# Substitutions in a nanobody against a PepSY domain-containing protein

Target, a PepSY domain-containing protein from Betaproteobacteria (possibly a single domain of it): MHTTLRLISALLLLSAAGAATAGPTCTNEPESQWIPEAEMTKRFQALGYKDDVKKLHVSKGKCWEIYGTDKQGRKVEVYFHPITGAIAEENVKN

Starting nanobody: EVQLLESGGGEVQPGGSLRLSCAASGSTIRGEVLSWYRQAPGKQREWVSTIDEGDFTLYAESVKGRFTISRDNAKNTLYLQMSSLRAEDTAVYYCARFELGRAPNMPARFYWGQGTLVTVKP

Computed backbone of the complex, before any changes:
């Protein structure tokens, strides 16, 4: 049974342990120094997510937290670093 | 240590142009996220522009179409080309580099330059 590691799906469970923690920590800089909400929405859309931003807010870790839908139609939660515009974390929701 | 040194500030007339430079030392800027900020007297520092690791660019609405962010990896230098300058662009301009955290002992770090003054005559 060389496919016993077909529970490679179990690898997903183990790797997801980090995803179960609180969202990332981004910055302590004042919001005046952040890429603003409107530009983060444009960036979210420009990265090829569907146009439907379900929710956008500031996370506990001071990131832009955006809920939406990826190109495959999966619901996603994406944390953007408010200083750099980089994706700090992306999670498929269910 | 990562250091950022801004230059190219000065006094210009409205409608004029300046190119700001930010020379980096201590590590390469290639593939890094780099930004420009500005602070006018009596105001909080505000975001101006970002270039990401893939060279995508973002601009504050107030500077869109007038400012261009770019980098030269061979010179390890970030640029801000400013054109069609207005009095409200008068500020100290800062370059900044941000490194995402990689481990608990390598936390996310913000590196700032010292700033360079841009004065657009009224």
């Amino acid at each position: 049974m060389h496919t016993t590691l077909r529970l490679i799906s179990a690898l997903l469970l183990l790797s997801a342990a980090g995803a179960a923690t609180a969202g990332p920590t981004c910055t302590n800089e004042p919001e005046s120094q952040w890429i603003p909400e409107a530009e983060m929405t444009k960036r979210f859309q420009a990265l090829g997510y569907k146009d439907d931003v379900k929710k956008l807010h500031v996370s506990k870790g001071k990131c832009w937290e955006i809920y939406g839908t990826d190109k495959q139609g999966r619901k996603v939660e994406v944390y953007f670093h408010p200083i750099t515009g980089a994706i700090a974390e992306e999670n498929v929701k269910n | 240590e990562v250091q950022l040194l801004e230059s190219g500030g000065g006094e210009v007339q409205p409608g004029g142009s300046l190119r700001l430079s930010c020379a980096a030392s201590g590590s390469t800027i290639r593939g890094e996220v780099l930004s420009w900020y500005r602070q006018a007297p009596g105001k909080q520092r505000e975001w101006v522009s970002t270039i990401d690791e893939g060279d995508f660019t973002l601009y504050a609405e107030s500077v869109k179409g007038r400012f261009t962010i770019s980098r030269d990896n061979a010179k390890n230098t970030l640029y801000l080309q400013m054109s069609s300058l207005r009095a409200e662009d008068t500020a100290v301009y800062y370059c900044a580099r941000f490194e995402l955290g990689r481990a608990p002992n390598m936390p996310a770090r913000f590196y700032w330059g010292q700033g360079t003054l841009v004065t657009v005559k009224p």

Residues are numbered sequentially along each chain, not by an antibody scheme. All structures and binding effects here are computational predictions rather than laboratory measurements.

The site combines a helix carrying the target's charged E39, K42 and R43, the preceding stretch from E29 to P36, and a loop bearing H81, I83 and T84. The nanobody makes heavy use of its framework: Y37, Q44 and R45 gather around target S32 and Q33, W47 lies over target I35, P36 and E39, and K64 forms a salt bridge with E39.

In CDR2, D52 pairs with target R43, while L58 rests against target I35 and R43. V33 of CDR1 meets target T84. In CDR3, F98 sits against target H81 and T84, and F110 against target E29 and I83.

## Trial 1: Y59→R

With Y59→R, predicted binding holds steady. This CDR2 position only grazes target E39, whether as tyrosine or arginine, so the new positive charge finds no salt bridge.

The nanobody does shift. Its E61 gains contacts with target E39 and K42, and its W112 with target Q33, while the D52 and K64 salt bridges and the R45 backbone hydrogen bond to target S32 disappear. Gains and losses apparently cancel, and the starting design remains the running best.

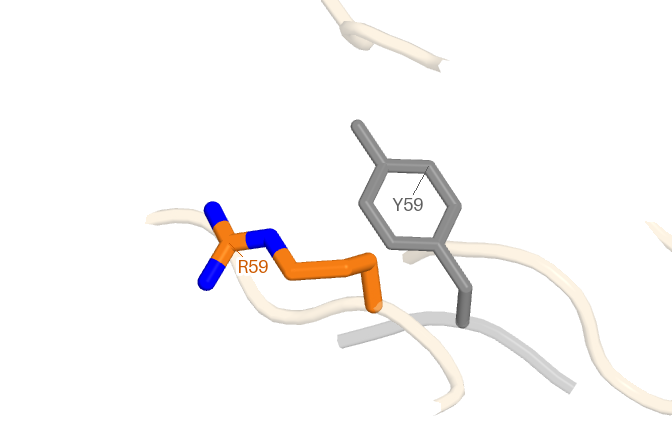
Y59→R, with the old side chain gray and the new one orange; target residues are blue in close-ups, but none is near enough to appear here. These views use one predicted model apiece and draw its polar contacts as dashes; the text counts only contacts that most of the models share.

## Trial 2: F98→M

The F98→M variant has lower predicted affinity than the running best. The CDR3 phenylalanine lies against target H81 and T84, whereas the methionine variant cannot be placed reliably on the target. Methionine is still hydrophobic, so its flexibility or shape may be the problem. F98 stays.

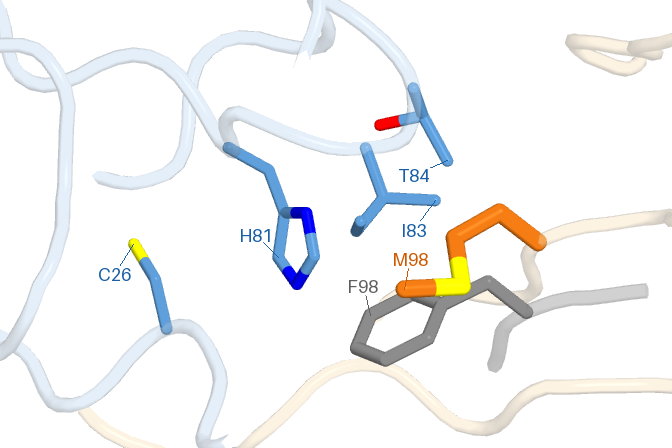
F98→M beside target C26, H81, I83 and T84.

## Trial 3: L58→D

If L58→D is tested, it is expected to fall far behind the running best. Leucine at this CDR2 position touches target I35 and R43, and with aspartate no dependable binding mode emerges. An acid might seem a natural partner for R43, but this short one probably gives up hydrophobic contact while bringing negative charge near target E39. The substitution is dropped.

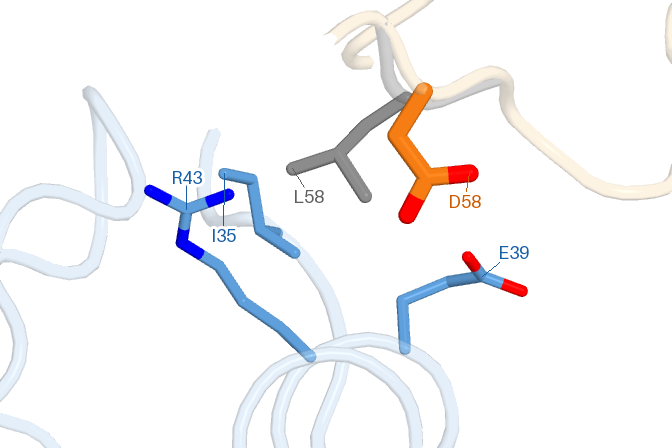
L58→D, laid onto the earlier design's pose, with target I35, E39 and R43.

## Trial 4: T50→N + F110→M

With T50→N + F110→M, modelled binding is about unchanged. In CDR2, asparagine skims target I35, I83 and T84 just as threonine does. In CDR3, methionine keeps the contact with target I83 but loses E29, and framework W112 picks up target Q33. That may be an even exchange, though neither substitution is tested alone. Neither is carried forward.

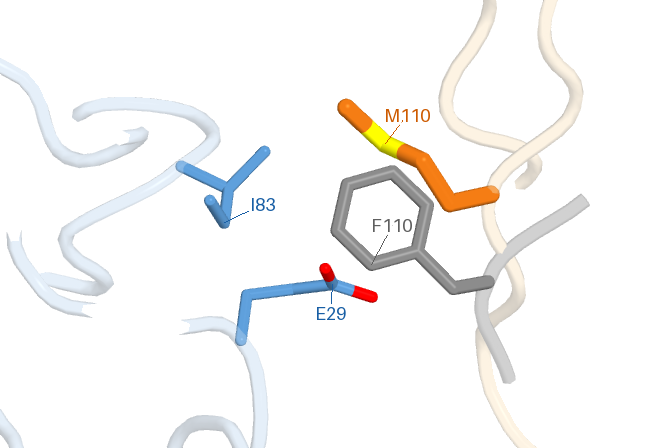
F110→M with target E29 and I83.

## Trial 5: T50→R + F110→L

For T50→R + F110→L, computed affinity is far lower than that of the running best. Beforehand, binder T50 sits just within reach of target I35, I83 and T84, and F110 covers target E29 and I83; afterwards, the complex is too uncertain to read. A long, charged arginine may fit poorly between the isoleucines, but the loss of the ring at 110 could also contribute. Both are discarded.

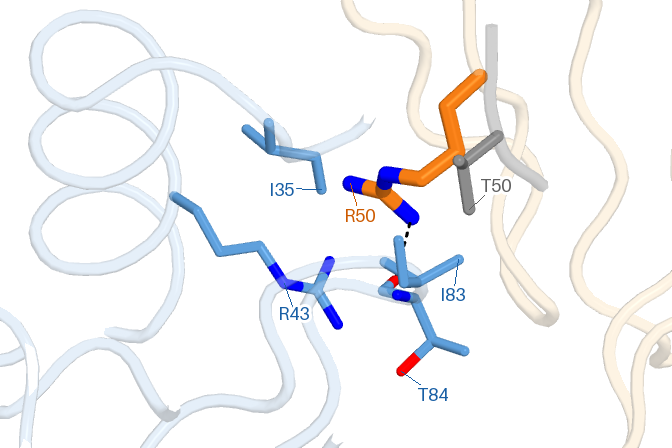
T50→R among target I35, R43, I83 and T84.

## Trial 6: F56→Y

F56→Y is predicted to come out level with the running best. The CDR2 phenylalanine only brushes target R43, while tyrosine settles against R43 and A46 on the helix. Aromatic rings often lie well along arginine, yet the added contact brings no clear advantage here, and F56 is retained.

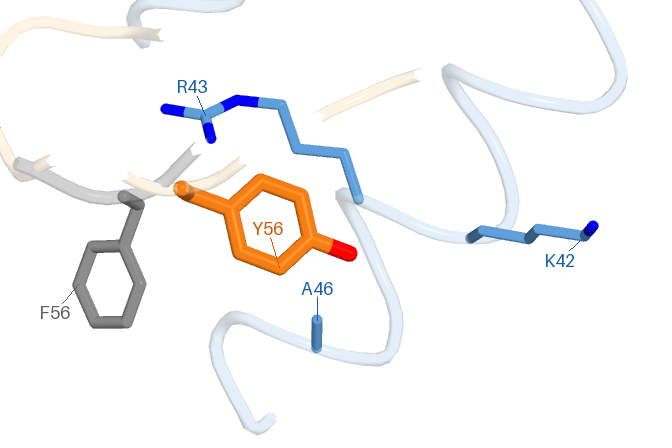
F56→Y next to target K42, R43 and A46.

## Trial 7: D52→E

With D52→E, predicted binding weakens. The CDR2 aspartate forms a salt bridge with target R43, and although glutamate preserves the charge, the variant has no well-defined placement. The extra methylene plausibly carries the carboxylate past its best position, which would make reach matter as well as charge. D52 stays.

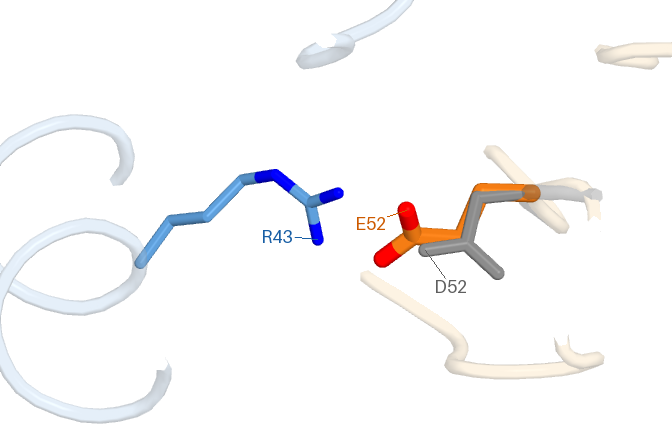
D52→E, superimposed on the earlier design's pose, with target R43.

## Trial 8: L58→D + F98→S

The L58→D + F98→S variant has far lower predicted affinity than the running best. It removes hydrophobic side chains that meet target I35 and R43 in one place and H81 and T84 in another, and no convincing complex results. L58→D alone already causes a large drop, so the serine's share is unknown. Neither is kept.

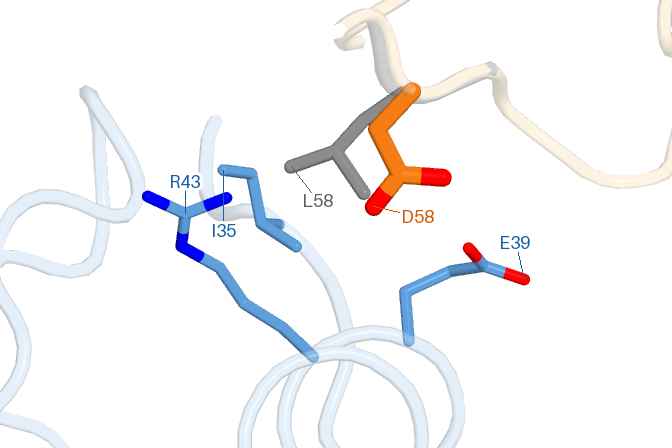
L58→D from the paired variant, laid onto the earlier design's pose, with target I35, E39 and R43.

## Trial 9: L58→Q

If L58→Q is tested, it is expected to come out ahead of the running best. Glutamine gives up leucine's contact with target I35, but lies along target E39 and R43, hydrogen-bonding to their side chains and to the E39 backbone. Binder W47 also gains contact with target W34.

A neutral amide can both donate and accept hydrogen bonds, which probably suits this neighbouring acid and base. Aspartate is shorter, charged and unable to donate. L58→Q is carried forward in the new running best.

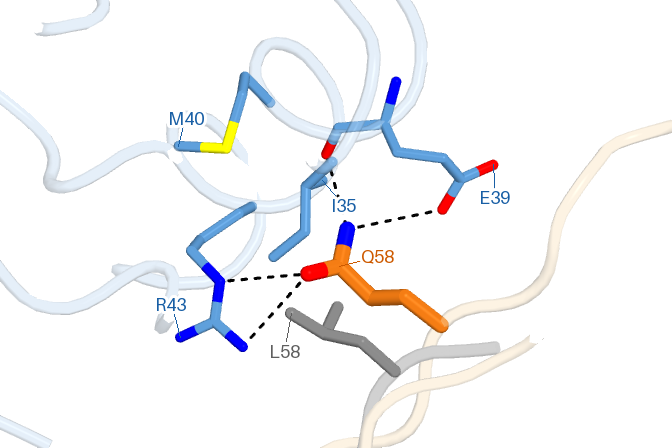
L58→Q with target I35, E39, M40 and R43.

## Trial 10: D52→L

With D52→L, modelled binding weakens sharply. Leucine branches much as aspartate does but cannot form the salt bridge to target R43, and the variant's orientation on the target is uncertain. Together with the glutamate result, this suggests that the position needs both negative charge and short reach. D52 is kept.

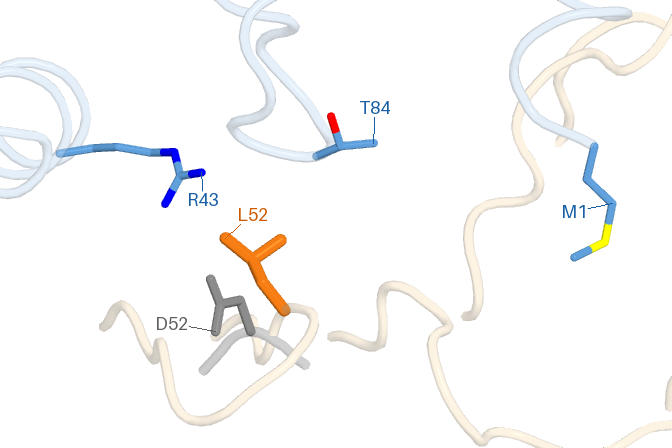
D52→L with target M1, R43 and T84.

## Trial 11: T50→K + Q58→Y

For T50→K + Q58→Y, computed affinity is far below that of the running best, with no trustworthy arrangement to inspect. Tyrosine is unlikely to reproduce glutamine's hydrogen bonds to target E39 and R43. Lysine, like arginine earlier, puts a long cation where threonine lightly touches target I35 and I83. Either CDR2 change could be responsible, and both are dropped.

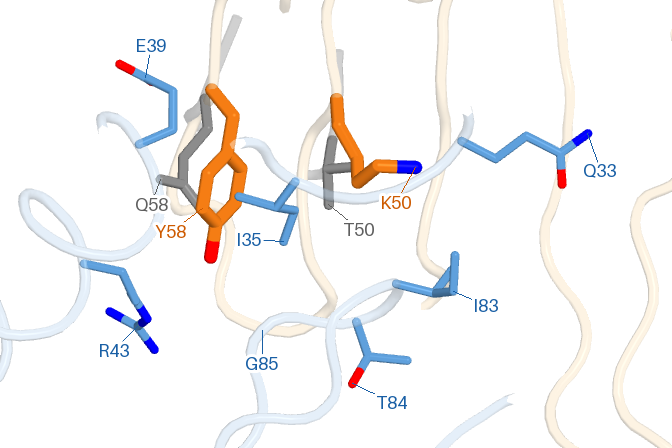
T50→K + Q58→Y with target Q33, I35, E39, R43, I83, T84 and G85.

## Trial 12: F98→I + E99→D

F98→I + E99→D is predicted to finish ahead of the running best. Isoleucine keeps the contact with target T84 and exchanges H81 for I83, while binder position 99 has no consistent target contact in either form.

The pose shifts, and more of CDR3 engages. Binder L100 now meets target H81, and P104 and M106 make backbone-to-backbone hydrogen bonds with target T25, although Y37 loses its hydrogen bond to the target Q33 backbone. A compact, β-branched side chain may let the loop settle in a way that phenylalanine and methionine do not, but D99 could also be reshaping it. The pair joins L58→Q in the running best.

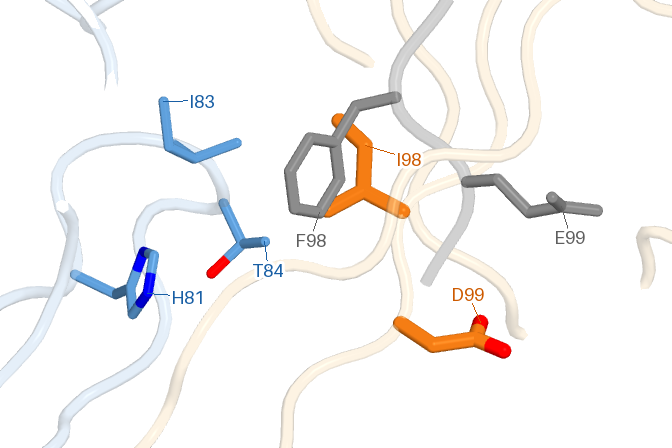
F98→I + E99→D with target H81, I83 and T84.

## Trial 13: P107→H

With P107→H, predicted binding improves. This CDR3 residue is marginal to the interface, grazing target C26 and H81 as proline and T25 and C26 as histidine, so the contacts do not explain the gain. Releasing proline's backbone constraint might help its neighbours sit better. The substitution enters the running best.

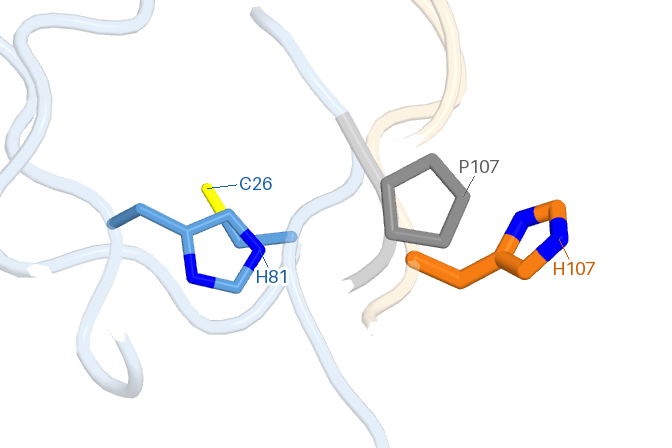
P107→H near target C26 and H81.

## Trial 14: F110→Y

The F110→Y variant has far lower predicted affinity than the running best. Both rings lie against target E29 and I83, and binder H107 even gains contact with target T27, so no lost contact accounts for the drop. The added hydroxyl may be crowded, or may shed water without finding a hydrogen-bond partner. F110 stays.

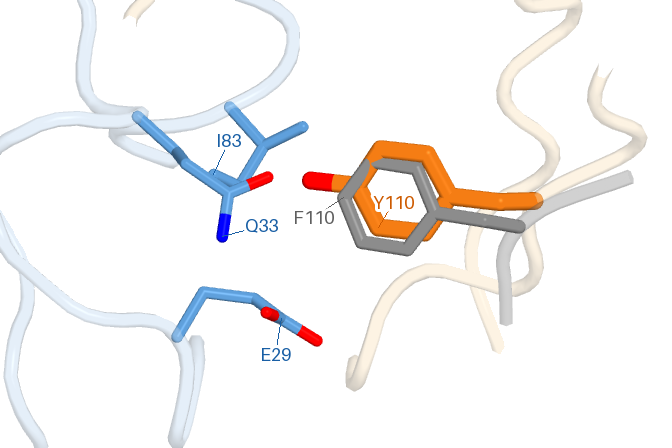
F110→Y with target E29, Q33 and I83.

## Trial 15: T57→S + L100→D

If T57→S + L100→D is tested, it is expected to trail the running best by a wide margin. Position 57 in CDR2 makes no lasting target contact with either side chain. In CDR3, L100 rests on target H81 and T84, whereas aspartate disengages, and the backbone hydrogen bonds from binder P104 and M106 to target T25 vanish too.

The leucine plausibly anchors this part of the loop, though a contribution from T57→S cannot be excluded. Neither substitution is retained.

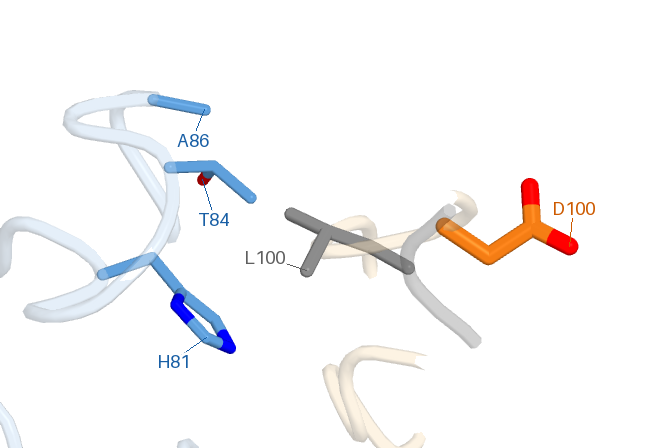
L100→D with target H81, T84 and A86.

## Trial 16: N105→S + F110→I

With N105→S + F110→I, modelled binding weakens greatly. Serine loses asparagine's glancing contact with target T25, and isoleucine reaches target E29 but no longer I83. Elsewhere in CDR3, I98 leaves target T84 and P104 loses its backbone hydrogen bond to target T25.

New contacts from binder Y37 and W112 to target Q33, and from H107 to target T25, evidently do not compensate. Losing I83 may loosen the loop, but the substitutions are not tested separately. Both are dropped.

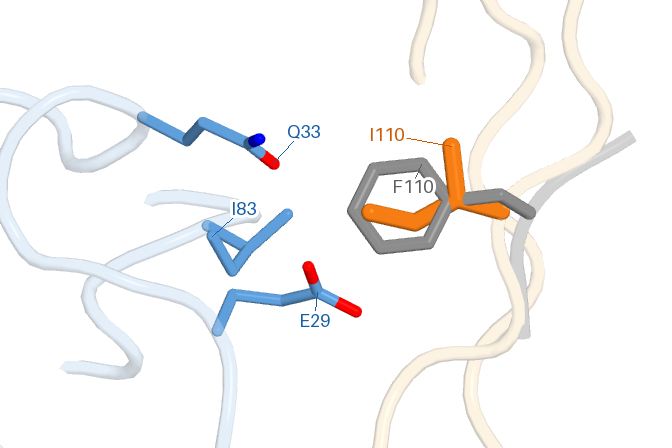
F110→I with target E29, Q33 and I83.

## The overall best design

The overall best is the design from trial 13: EVQLLESGGGEVQPGGSLRLSCAASGSTIRGEVLSWYRQAPGKQREWVSTIDEGDFTQYAESVKGRFTISRDNAKNTLYLQMSSLRAEDTAVYYCARIDLGRAPNMHARFYWGQGTLVTVKP

It carries L58→Q + F98→I + E99→D + P107→H and is predicted to bind far better than the starting nanobody, with a confidently modelled interface.

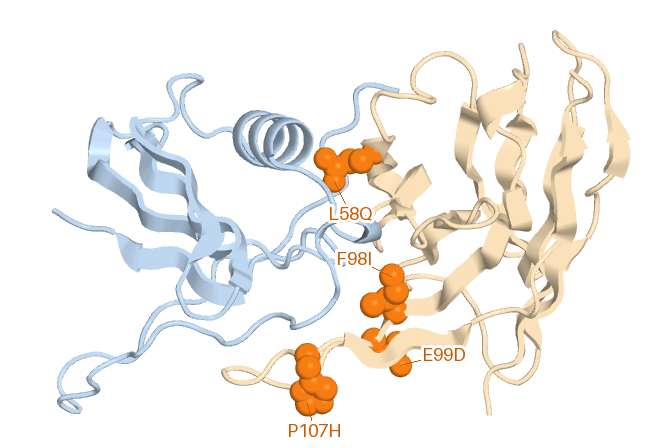
The whole final complex, with the target pale blue, the binder pale orange and the side chains that differ from the start as orange spheres.

## What this target wants from a binder

At the charged helix, the predictions favor polar side chains of the right length: aspartate at binder position 52 for target R43, and glutamine at 58 to span target E39 and R43. Either phenylalanine or tyrosine serves at 56.

Around target H81, I83 and T84, they favor hydrophobic CDR3 residues: isoleucine at 98 (tested only with D99), leucine at 100 and phenylalanine at 110. In the final model, binder A108 adds contact with target I83, M106 reaches target H81 and A88, and the loop's backbone pairs with target T25. Histidine is preferred to proline at 107, for reasons that remain unclear.

Binder V33, Y37, R45, W47 and K64 carry the rest of the modelled interface, but are never varied, so their preferences are untested.

The predictions disfavor lengthening or neutralizing D52, aspartate at 58, methionine at 98 and tyrosine at 110. Long cations at 50, tyrosine at 58, aspartate at 100, and leucine or isoleucine at 110 also look unfavorable, though that evidence comes only from paired substitutions.